# Mutating an antibody Fv against a Roadblock/LC7 protein

The target is a Roadblock/LC7 domain-containing protein from Candidatus Lokiarchaeota archaeon.

Target sequence: MTDIEGIYIINNSGELIFQQENVDENSKSFDPNYLSNFFATLETIAHKIGEDEVRIMDLGENKFFLTKDKITNIEFILKCNKNVKSKKVFQALTNIVNIFIQIFTGNFNSPEKIKERLMTNFIEEIKEVMGESAYINYNLDFFKPG

Starting Fv, numbered sequentially along each chain: VH: EVKLLESGPGLVQPSQTLSLTCTVSGFELTLYQVSWVRQPPGKGLEWIAAIRLNGNKLYNSALKSRLSINRDTSKSQVFLKMNSLQTEDTAIYFCTRSIASLTLDYWGPGTMVTVSS VL: DIQMTQSPPSLSASLGDKVTITCQASQDLLFREAWYQQKPGKAPRQLIRYVEILDLGTPSRFSGSGSGRDFSFSISNVASEDIASYYCLQGRKTYTFGAGTKLEIK

Here is the predicted structure of the unmutated complex.
Amino acid sequence: MTDIEGIYIINNSGELIFQQENVDENSKSFDPNYLSNFFATLETIAHKIGEDEVRIMDLGENKFFLTKDKITNIEFILKCNKNVKSKKVFQALTNIVNIFIQIFTGNFNSPEKIKERLMTNFIEEIKEVMGESAYINYNLDFFKPG
Amino acid sequence: EVKLLESGPGLVQPSQTLSLTCTVSGFELTLYQVSWVRQPPGKGLEWIAAIRLNGNKLYNSALKSRLSINRDTSKSQVFLKMNSLQTEDTAIYFCTRSIASLTLDYWGPGTMVTVSS
Amino acid sequence: DIQMTQSPPSLSASLGDKVTITCQASQDLLFREAWYQQKPGKAPRQLIRYVEILDLGTPSRFSGSGSGRDFSFSISNVASEDIASYYCLQGRKTYTFGAGTKLEIK
Repeated sequence: MTDIEGIYIINNSGELIFQQENVDENSKSFDPNYLSNFFATLETIAHKIGEDEVRIMDLGENKFFLTKDKITNIEFILKCNKNVKSKKVFQALTNIVNIFIQIFTGNFNSPEKIKERLMTNFIEEIKEVMGESAYINYNLDFFKPG
Repeated sequence: EVKLLESGPGLVQPSQTLSLTCTVSGFELTLYQVSWVRQPPGKGLEWIAAIRLNGNKLYNSALKSRLSINRDTSKSQVFLKMNSLQTEDTAIYFCTRSIASLTLDYWGPGTMVTVSS
Repeated sequence: DIQMTQSPPSLSASLGDKVTITCQASQDLLFREAWYQQKPGKAPRQLIRYVEILDLGTPSRFSGSGSGRDFSFSISNVASEDIASYYCLQGRKTYTFGAGTKLEIK
């Protein structure tokens, strides 16, 4: 059982490439552009924790933890309820970043068939951190041409 | 720098209990799984146990009744106990880490355990 | 438990040869299969993860393929530094190594 409510991954162009919700939501996914804009706004107002690159935004009932991988510029965002301890969420975020980078390194531009298999494995590997999901949506456009 | 180092008794007698320690540095045990893998002389690799980043424990089913894995995260140590040793338990014992299930990315040099009367 | 049947147990090759090692699992692995190299007196080193994905630092002459229960590992253009034992690993349900393949140069 985890108090982590969702994870969102944003590519280097600011587009949502992965969404997982652990809590039940009404019928269907949000518009990816709406989510991308929402998280871009959160990044501008979130504040850093110490000297690391993790940023936090507290919205009352929910907290968002945001970090960006220095090499890929891919951004990782965890949504959690207000009562969760920040250290637990930071550890979960760090684990998910490491799992994602370890699985996809060398294959961000591989054929769609390969990336699909890697995404399936990513989803399975993060279950220990996230638990079972209520909803998952993703695309495989990890990078946009310059 | 990521390092793992096994330590143990070297020579033990049949029916005794083996106690091994894996001392790690360069990473936190709450962020990585640690596994024990053994290799009898001249033979192949056998995975025997793991402790996950959240503390959950996994055991090789053929050995499970004789095994116990534990850790002390504050000391960066993982412990393996194996009861009722037999000569067939003679092997080099390695500890290794992973974060994803197939990425045993760093290994210790191994420690030799000889079970002999 | 998932059994891994690796063959052959040993290989002799000339420099520049292509060699192939196979593993058969008793159950579908859902891509959770890897390959390890172990040189004498050393700890194993992972070469390939998730059937066909080369780890960082693995030369491109190494390759993996397969699906379901049947997997293969190949070295093209065998070099003297490739003298080692090679093991497949399943990671779907705990872990099982194959019995290993010892590669020697003629």

Every structure and every gain, loss or tie described here is computed rather than measured.

## Step 1. VH position 53

The first mutation puts tyrosine in place of VH Leu53, a CDR-H2 residue resting against target Asn95. It produces tighter predicted binding and is carried forward. Tyrosine keeps that contact and also reaches target Glu128 and Val129, so the larger ring probably helps by bridging two helices.

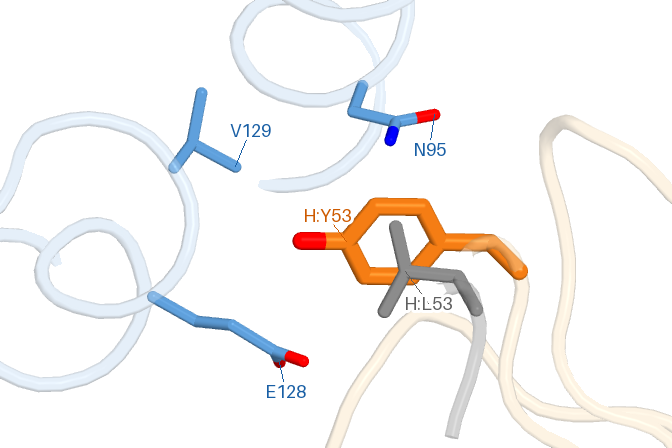
Tyrosine (orange) in place of VH Leu53 (gray), with target Asn95, Glu128 and Val129 (blue). In every panel, a dashed line is a polar contact in that particular model; the description keeps to bonds found in a majority of the models.

## Step 2. Four positions across both chains

Glutamine goes in place of VH Leu31, arginine of VH Tyr32, phenylalanine of VH Leu102 and tryptophan of VL Arg32. On the target, Leu31 touches Thr94, Tyr32 grazes Asn98, Leu102 meets Ile103 and Glu125, and Arg32 lies against Glu124 while pairing with Glu125.

Predicted binding deteriorates sharply, and the set is discarded. The complex cannot be modelled reliably, so no individual mutation can be blamed.

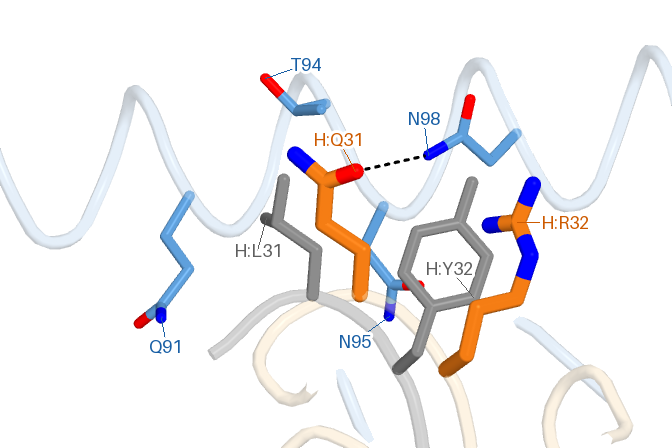
Glutamine and arginine in place of VH Leu31 and Tyr32, with target Gln91, Thr94, Asn95 and Asn98.

## Step 3. VH position 99

Valine goes in place of VH Ile99, which presses from CDR-H3 against target Asn98, Ile99 and Gln102. The computed change in binding is an increase, and valine is retained.

It still meets target Ile99 and Gln102. The VH Leu31 backbone gains a hydrogen bond to target Asn98, while VL Tyr50 leaves target Ile103. A slightly smaller branched side chain may let the loops settle closer.

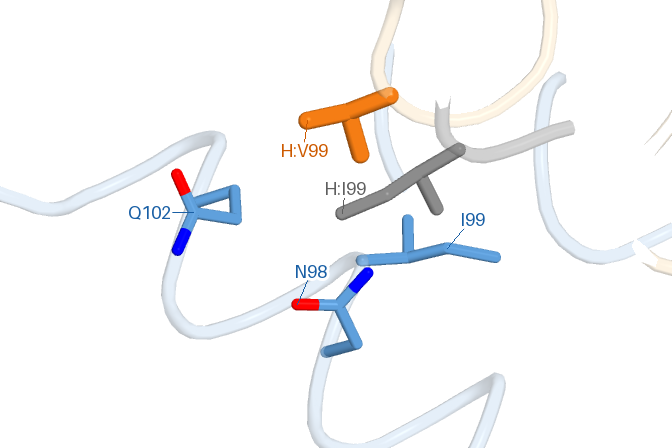
Valine in place of VH Ile99, with target Asn98, Ile99 and Gln102.

## Step 4. VH position 53

Threonine goes in place of VH Tyr53, now lying against target Asn95 and Val129. Bearing this mutation, the Fv is predicted to bind less strongly, so tyrosine stays. Threonine only skims target Gln91 and Asn95 and misses Val129. Contacts shift elsewhere too, but lost reach is the likeliest explanation.

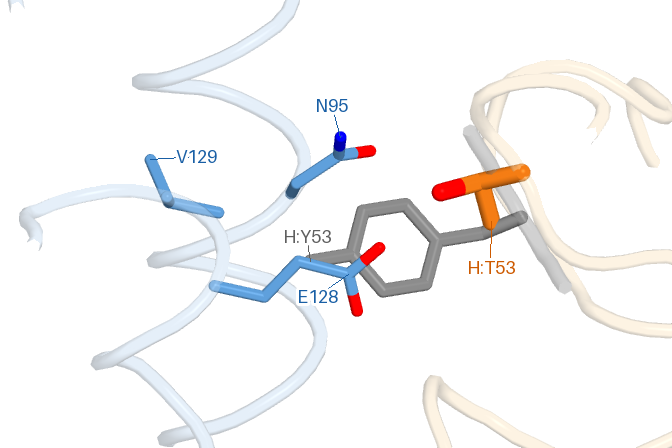
Threonine in place of VH Tyr53, with target Asn95, Glu128 and Val129.

## Step 5. CDR-H2, CDR-H3 and the VL framework

Histidine goes in place of VH Asn54, serine of both VH Asn56 and Val99, and histidine of VL Arg49. Both asparagines hydrogen-bond to target Glu128, the valine contacts target Ile99 and Gln102, and the arginine brushes target Thr105 and Asn107.

In the model, this variant falls far short of the running best and is dropped. His54 preserves its bond, but Ser56 and His49 find no lasting partner, and Ser99 loses target Ile99. Any of these losses could contribute.

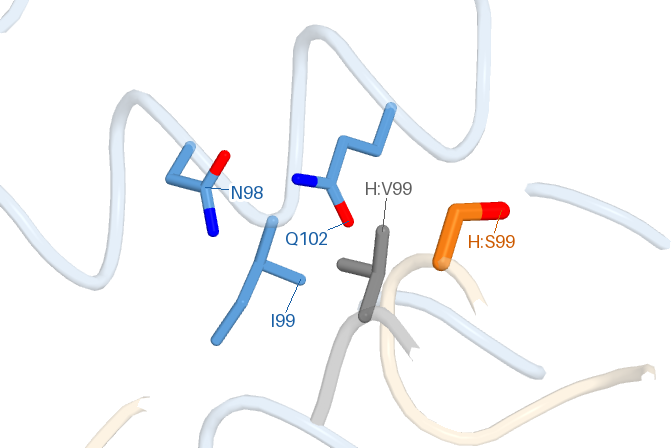
Serine in place of VH Val99, with target Asn98, Ile99 and Gln102.

## Step 6. VH position 101

Lysine goes in place of VH Ser101, whose backbone and side chain both hydrogen-bond to target Glu125. The mutation makes for a better predicted binder and joins the running best.

Lysine keeps the backbone bond and lies along Glu125, while VL Arg49 gains a bond to the backbone of target Ile103. Positive charge plausibly suits this acidic helix, although lysine forms no salt bridge in the model.

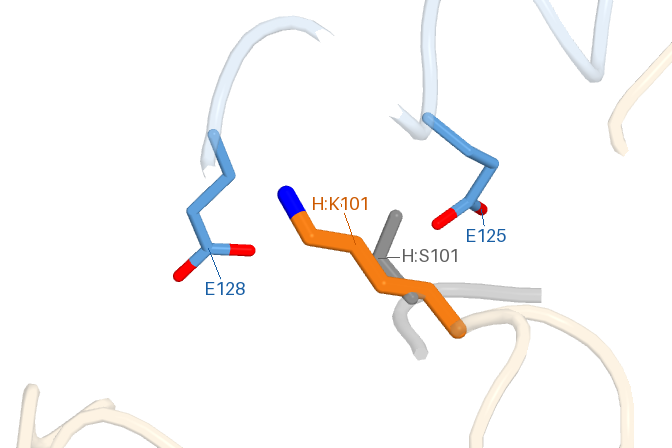
Lysine in place of VH Ser101, with target Glu125 and Glu128.

## Step 7. VH position 31

Aspartate goes in place of VH Leu31, the CDR-H1 residue against target Thr94. Predicted binding is essentially unaltered, and leucine remains.

Aspartate hydrogen-bonds to target Gln91. The VH Thr30 backbone gains bonds to target Gln91 and Asn95, and the VH Val99 backbone to target Gln102, but VH Tyr32 loses its bond to target Asn98. The new bonds may merely offset lost contacts and displaced water.

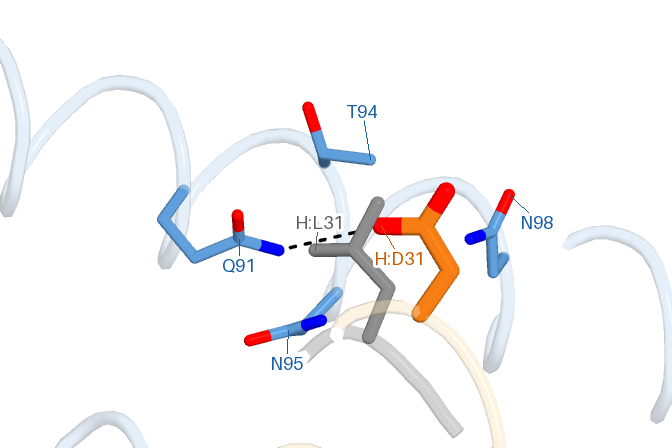
Aspartate in place of VH Leu31, with target Gln91, Thr94, Asn95 and Asn98.

## Step 8. VH position 100

Serine goes in place of VH Ala100, which sits against target Ile103 and Glu125. Computed binding deteriorates, so alanine is kept. Serine makes only glancing contact with either residue, suggesting that a hydroxyl fits poorly beside the nonpolar Ile103.

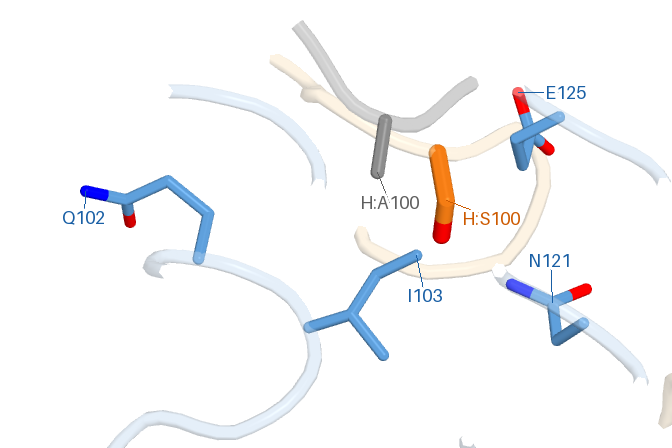
Serine in place of VH Ala100, with target Gln102, Ile103, Asn121 and Glu125.

## Step 9. VH position 32

Glutamine goes in place of VH Tyr32, which hydrogen-bonds to target Asn98. The predicted change is a large decrease in binding, and tyrosine stays.

Glutamine scarcely reaches Asn98. Yet the same bond vanishes harmlessly in step 7, so contacts alone do not explain the drop. The ring may support the surrounding loops.

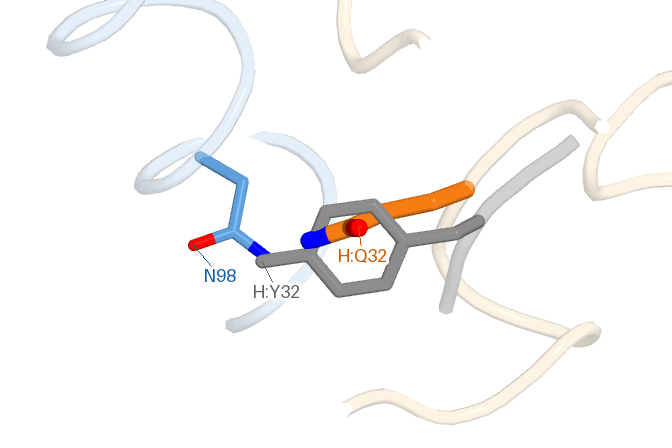
Glutamine in place of VH Tyr32, with target Asn98.

## Step 10. CDR-H1, CDR-L1 and CDR-L2

Aspartate goes in place of both VH Leu31 and VL Phe31, lysine of VL Arg32, and valine of VL Ile53. On the target, Leu31 touches Thr94, Phe31 rests on Arg117, Arg32 bonds to Asn121 and contacts Glu124, and Ile53 covers Ile114 and Leu118.

Bearing these mutations, the Fv is expected to bind more strongly, and all four are carried forward. VH Asp31 bonds to target Gln91, and VL Asp31 forms a salt bridge with target Arg117. Lys32 holds Asn121, Val53 keeps both nonpolar partners, and VL Arg49 adds contacts with target Gln102 and Ile103. Since VH Asp31 alone is neutral, the VL mutations probably contribute, though their shares cannot be separated.

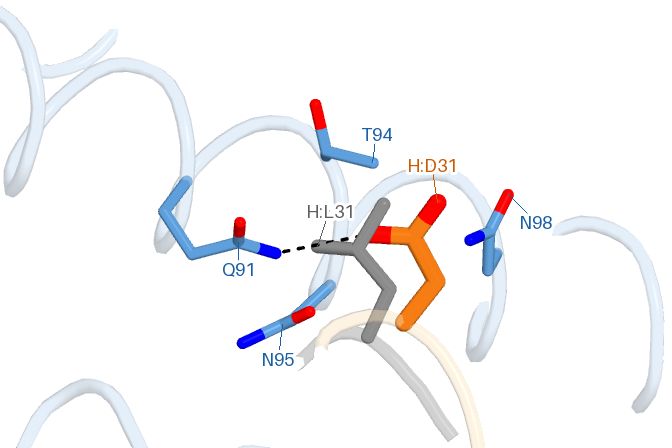
Aspartate in place of VH Leu31, with target Gln91, Thr94, Asn95 and Asn98.

## Step 11. VL position 30

Lysine goes in place of VL Leu30, in faint contact with target Asn121. The modelled variant performs like the running best and is not adopted. Lysine is just as peripheral, which probably explains the tie, even though VL Arg49 gives up its newest contacts.

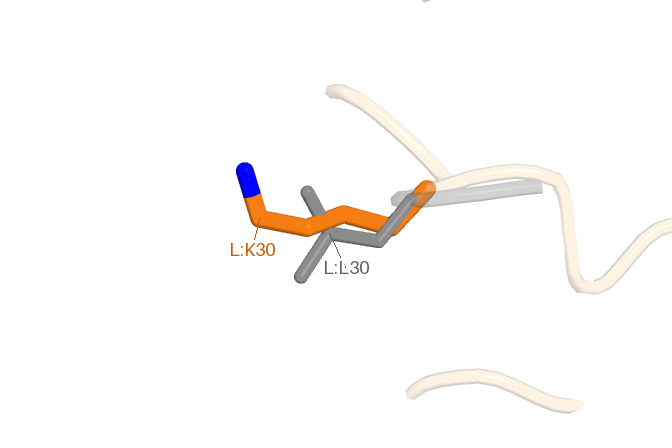
Lysine in place of VL Leu30, with no target residue near enough to draw.

## Step 12. VH position 100

Serine again goes in place of VH Ala100, which now touches target Ile103 and bonds through its backbone to target Gln102. This makes for a worse predicted binder, and alanine remains.

Serine keeps the backbone bond and adds a hydrogen bond to target Glu125, but both it and VL Arg49 stop packing against Ile103. As in step 8, nonpolar contact seems worth more here than a hydroxyl.

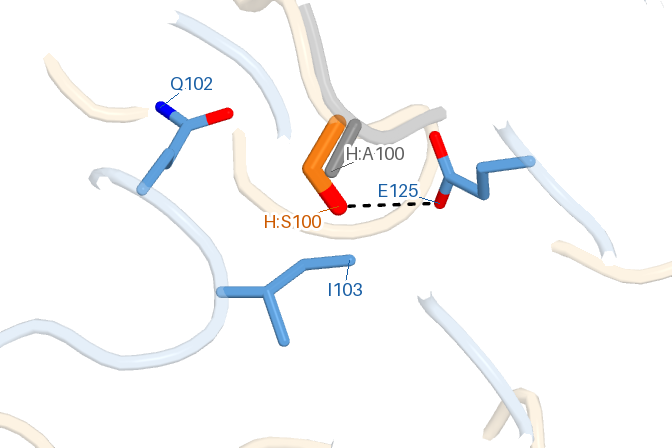
Serine in place of VH Ala100, with target Gln102, Ile103 and Glu125.

## Step 13. VL position 31

Glycine goes in place of VL Asp31, the salt-bridge partner of target Arg117. Predicted binding comes out about the same, and aspartate is left in place. Glycine makes no lasting contact, so the bridge appears dispensable, perhaps because water competes for both charges.

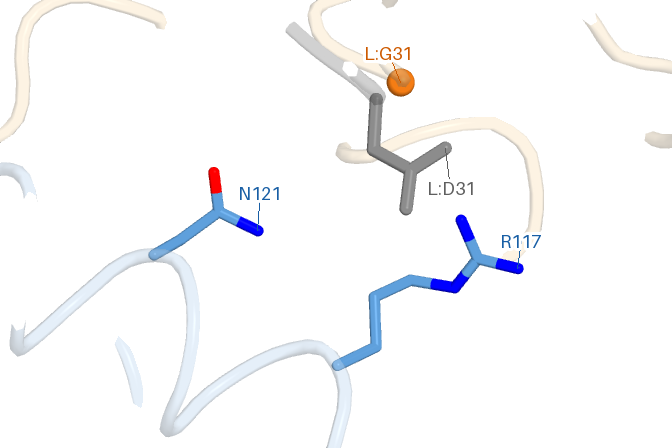
Glycine in place of VL Asp31, with target Arg117 and Asn121.

## Step 14. VL position 50

Histidine goes in place of VL Tyr50, a CDR-L2 residue spread across target Arg117, Leu118 and Asn121. Computed binding deteriorates, so tyrosine is retained.

Histidine keeps these partners and even hydrogen-bonds to Asn121, so the contacts offer no clear cause. Its smaller, more polar ring may cover Leu118 less well.

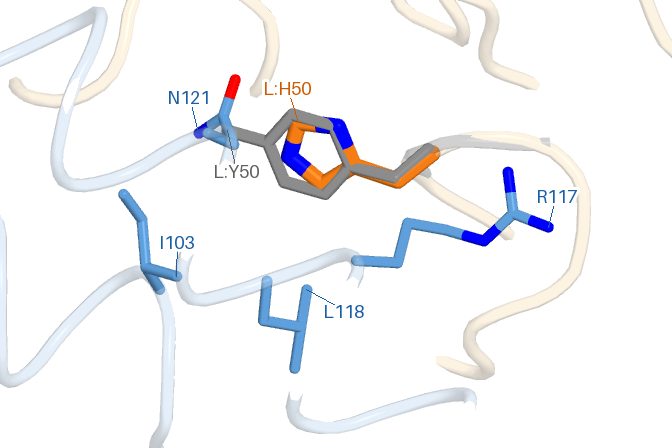
Histidine in place of VL Tyr50, with target Ile103, Arg117, Leu118 and Asn121.

## Step 15. Four VH positions

In VH, aspartate goes in place of Tyr32, asparagine of Tyr53, alanine of Val99 and valine of Ala100. On the target, Tyr32 grazes Asn98, Tyr53 spans Asn95, Glu128 and Val129, Val99 meets Asn98, Ile99 and Gln102, and Ala100 engages Gln102 and Ile103.

The predicted change is a steep decrease in binding, and the set is rejected. Asp32 bonds to Asn98 and Val100 contacts target Ile99, Ile103 and Glu125, but Asn53 only brushes Asn95 and Ala99 touches only Gln102. Backbone bonds to Gln102 and Glu125 disappear. Steps 4 and 9 make the lost tyrosines plausible causes, though neither is isolated here.

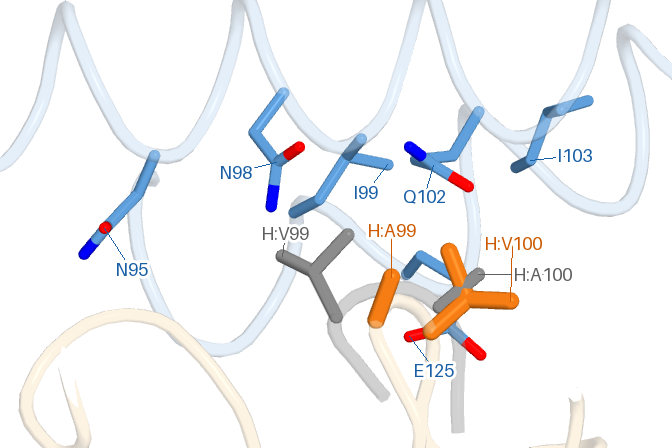
Valine and alanine in place of VH Ala100 and Val99, with target Asn95, Asn98, Ile99, Gln102, Ile103 and Glu125.

## What the target wants from a binder

The best design overall comes from step 10. It is predicted to bind far better than the starting Fv, with a confidently modelled interface. It carries VH Asp31, Tyr53, Val99 and Lys101, and VL Asp31, Lys32 and Val53.

Final sequence: VH: EVKLLESGPGLVQPSQTLSLTCTVSGFELTDYQVSWVRQPPGKGLEWIAAIRYNGNKLYNSALKSRLSINRDTSKSQVFLKMNSLQTEDTAIYFCTRSVAKLTLDYWGPGTMVTVSS VL: DIQMTQSPPSLSASLGDKVTITCQASQDLLDKEAWYQQKPGKAPRQLIRYVEVLDLGTPSRFSGSGSGRDFSFSISNVASEDIASYYCLQGRKTYTFGAGTKLEIK

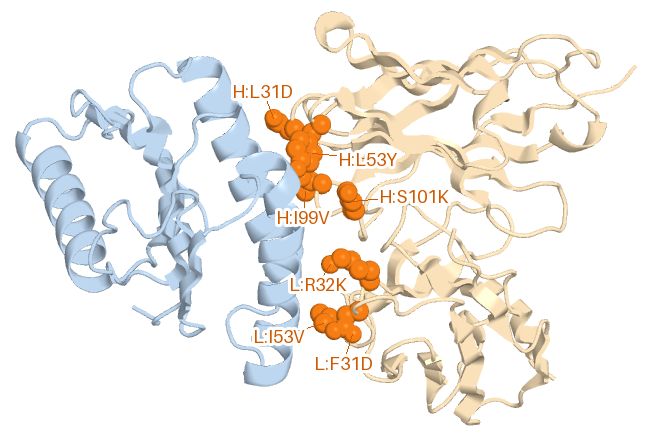
The final complex, with the target pale blue, the Fv pale orange and side chains that differ from the start as orange spheres.

The predictions favor compact nonpolar residues at the center: VH Val99 against target Ile99 and Gln102, and VH Ala100 against target Ile103. They also favor tyrosine at VH 53 to reach from target Asn95 to Val129, at VL 50 to cover target Leu118, and at VH 32, where its role is less clear.

Along the target's acidic helix, the preferred design sets VH Lys101 beside Glu125, and VH Arg52 and Asn54 beside Glu128. VL Arg49 bonds to the target backbone around Ile103, VL Glu52 pairs with target Lys113 and Arg117, and VL Val53 covers target Ile114 and Leu118. Of these, only Lys101 is tested alone. VH 31, VL 30 and VL 31 appear tolerant of change.

The predictions argue against replacing those tyrosines with smaller polar residues, or putting serine at VH 100. On this surface, an added hydrogen bond does not reliably repay the loss of a well-fitting ring or methyl group.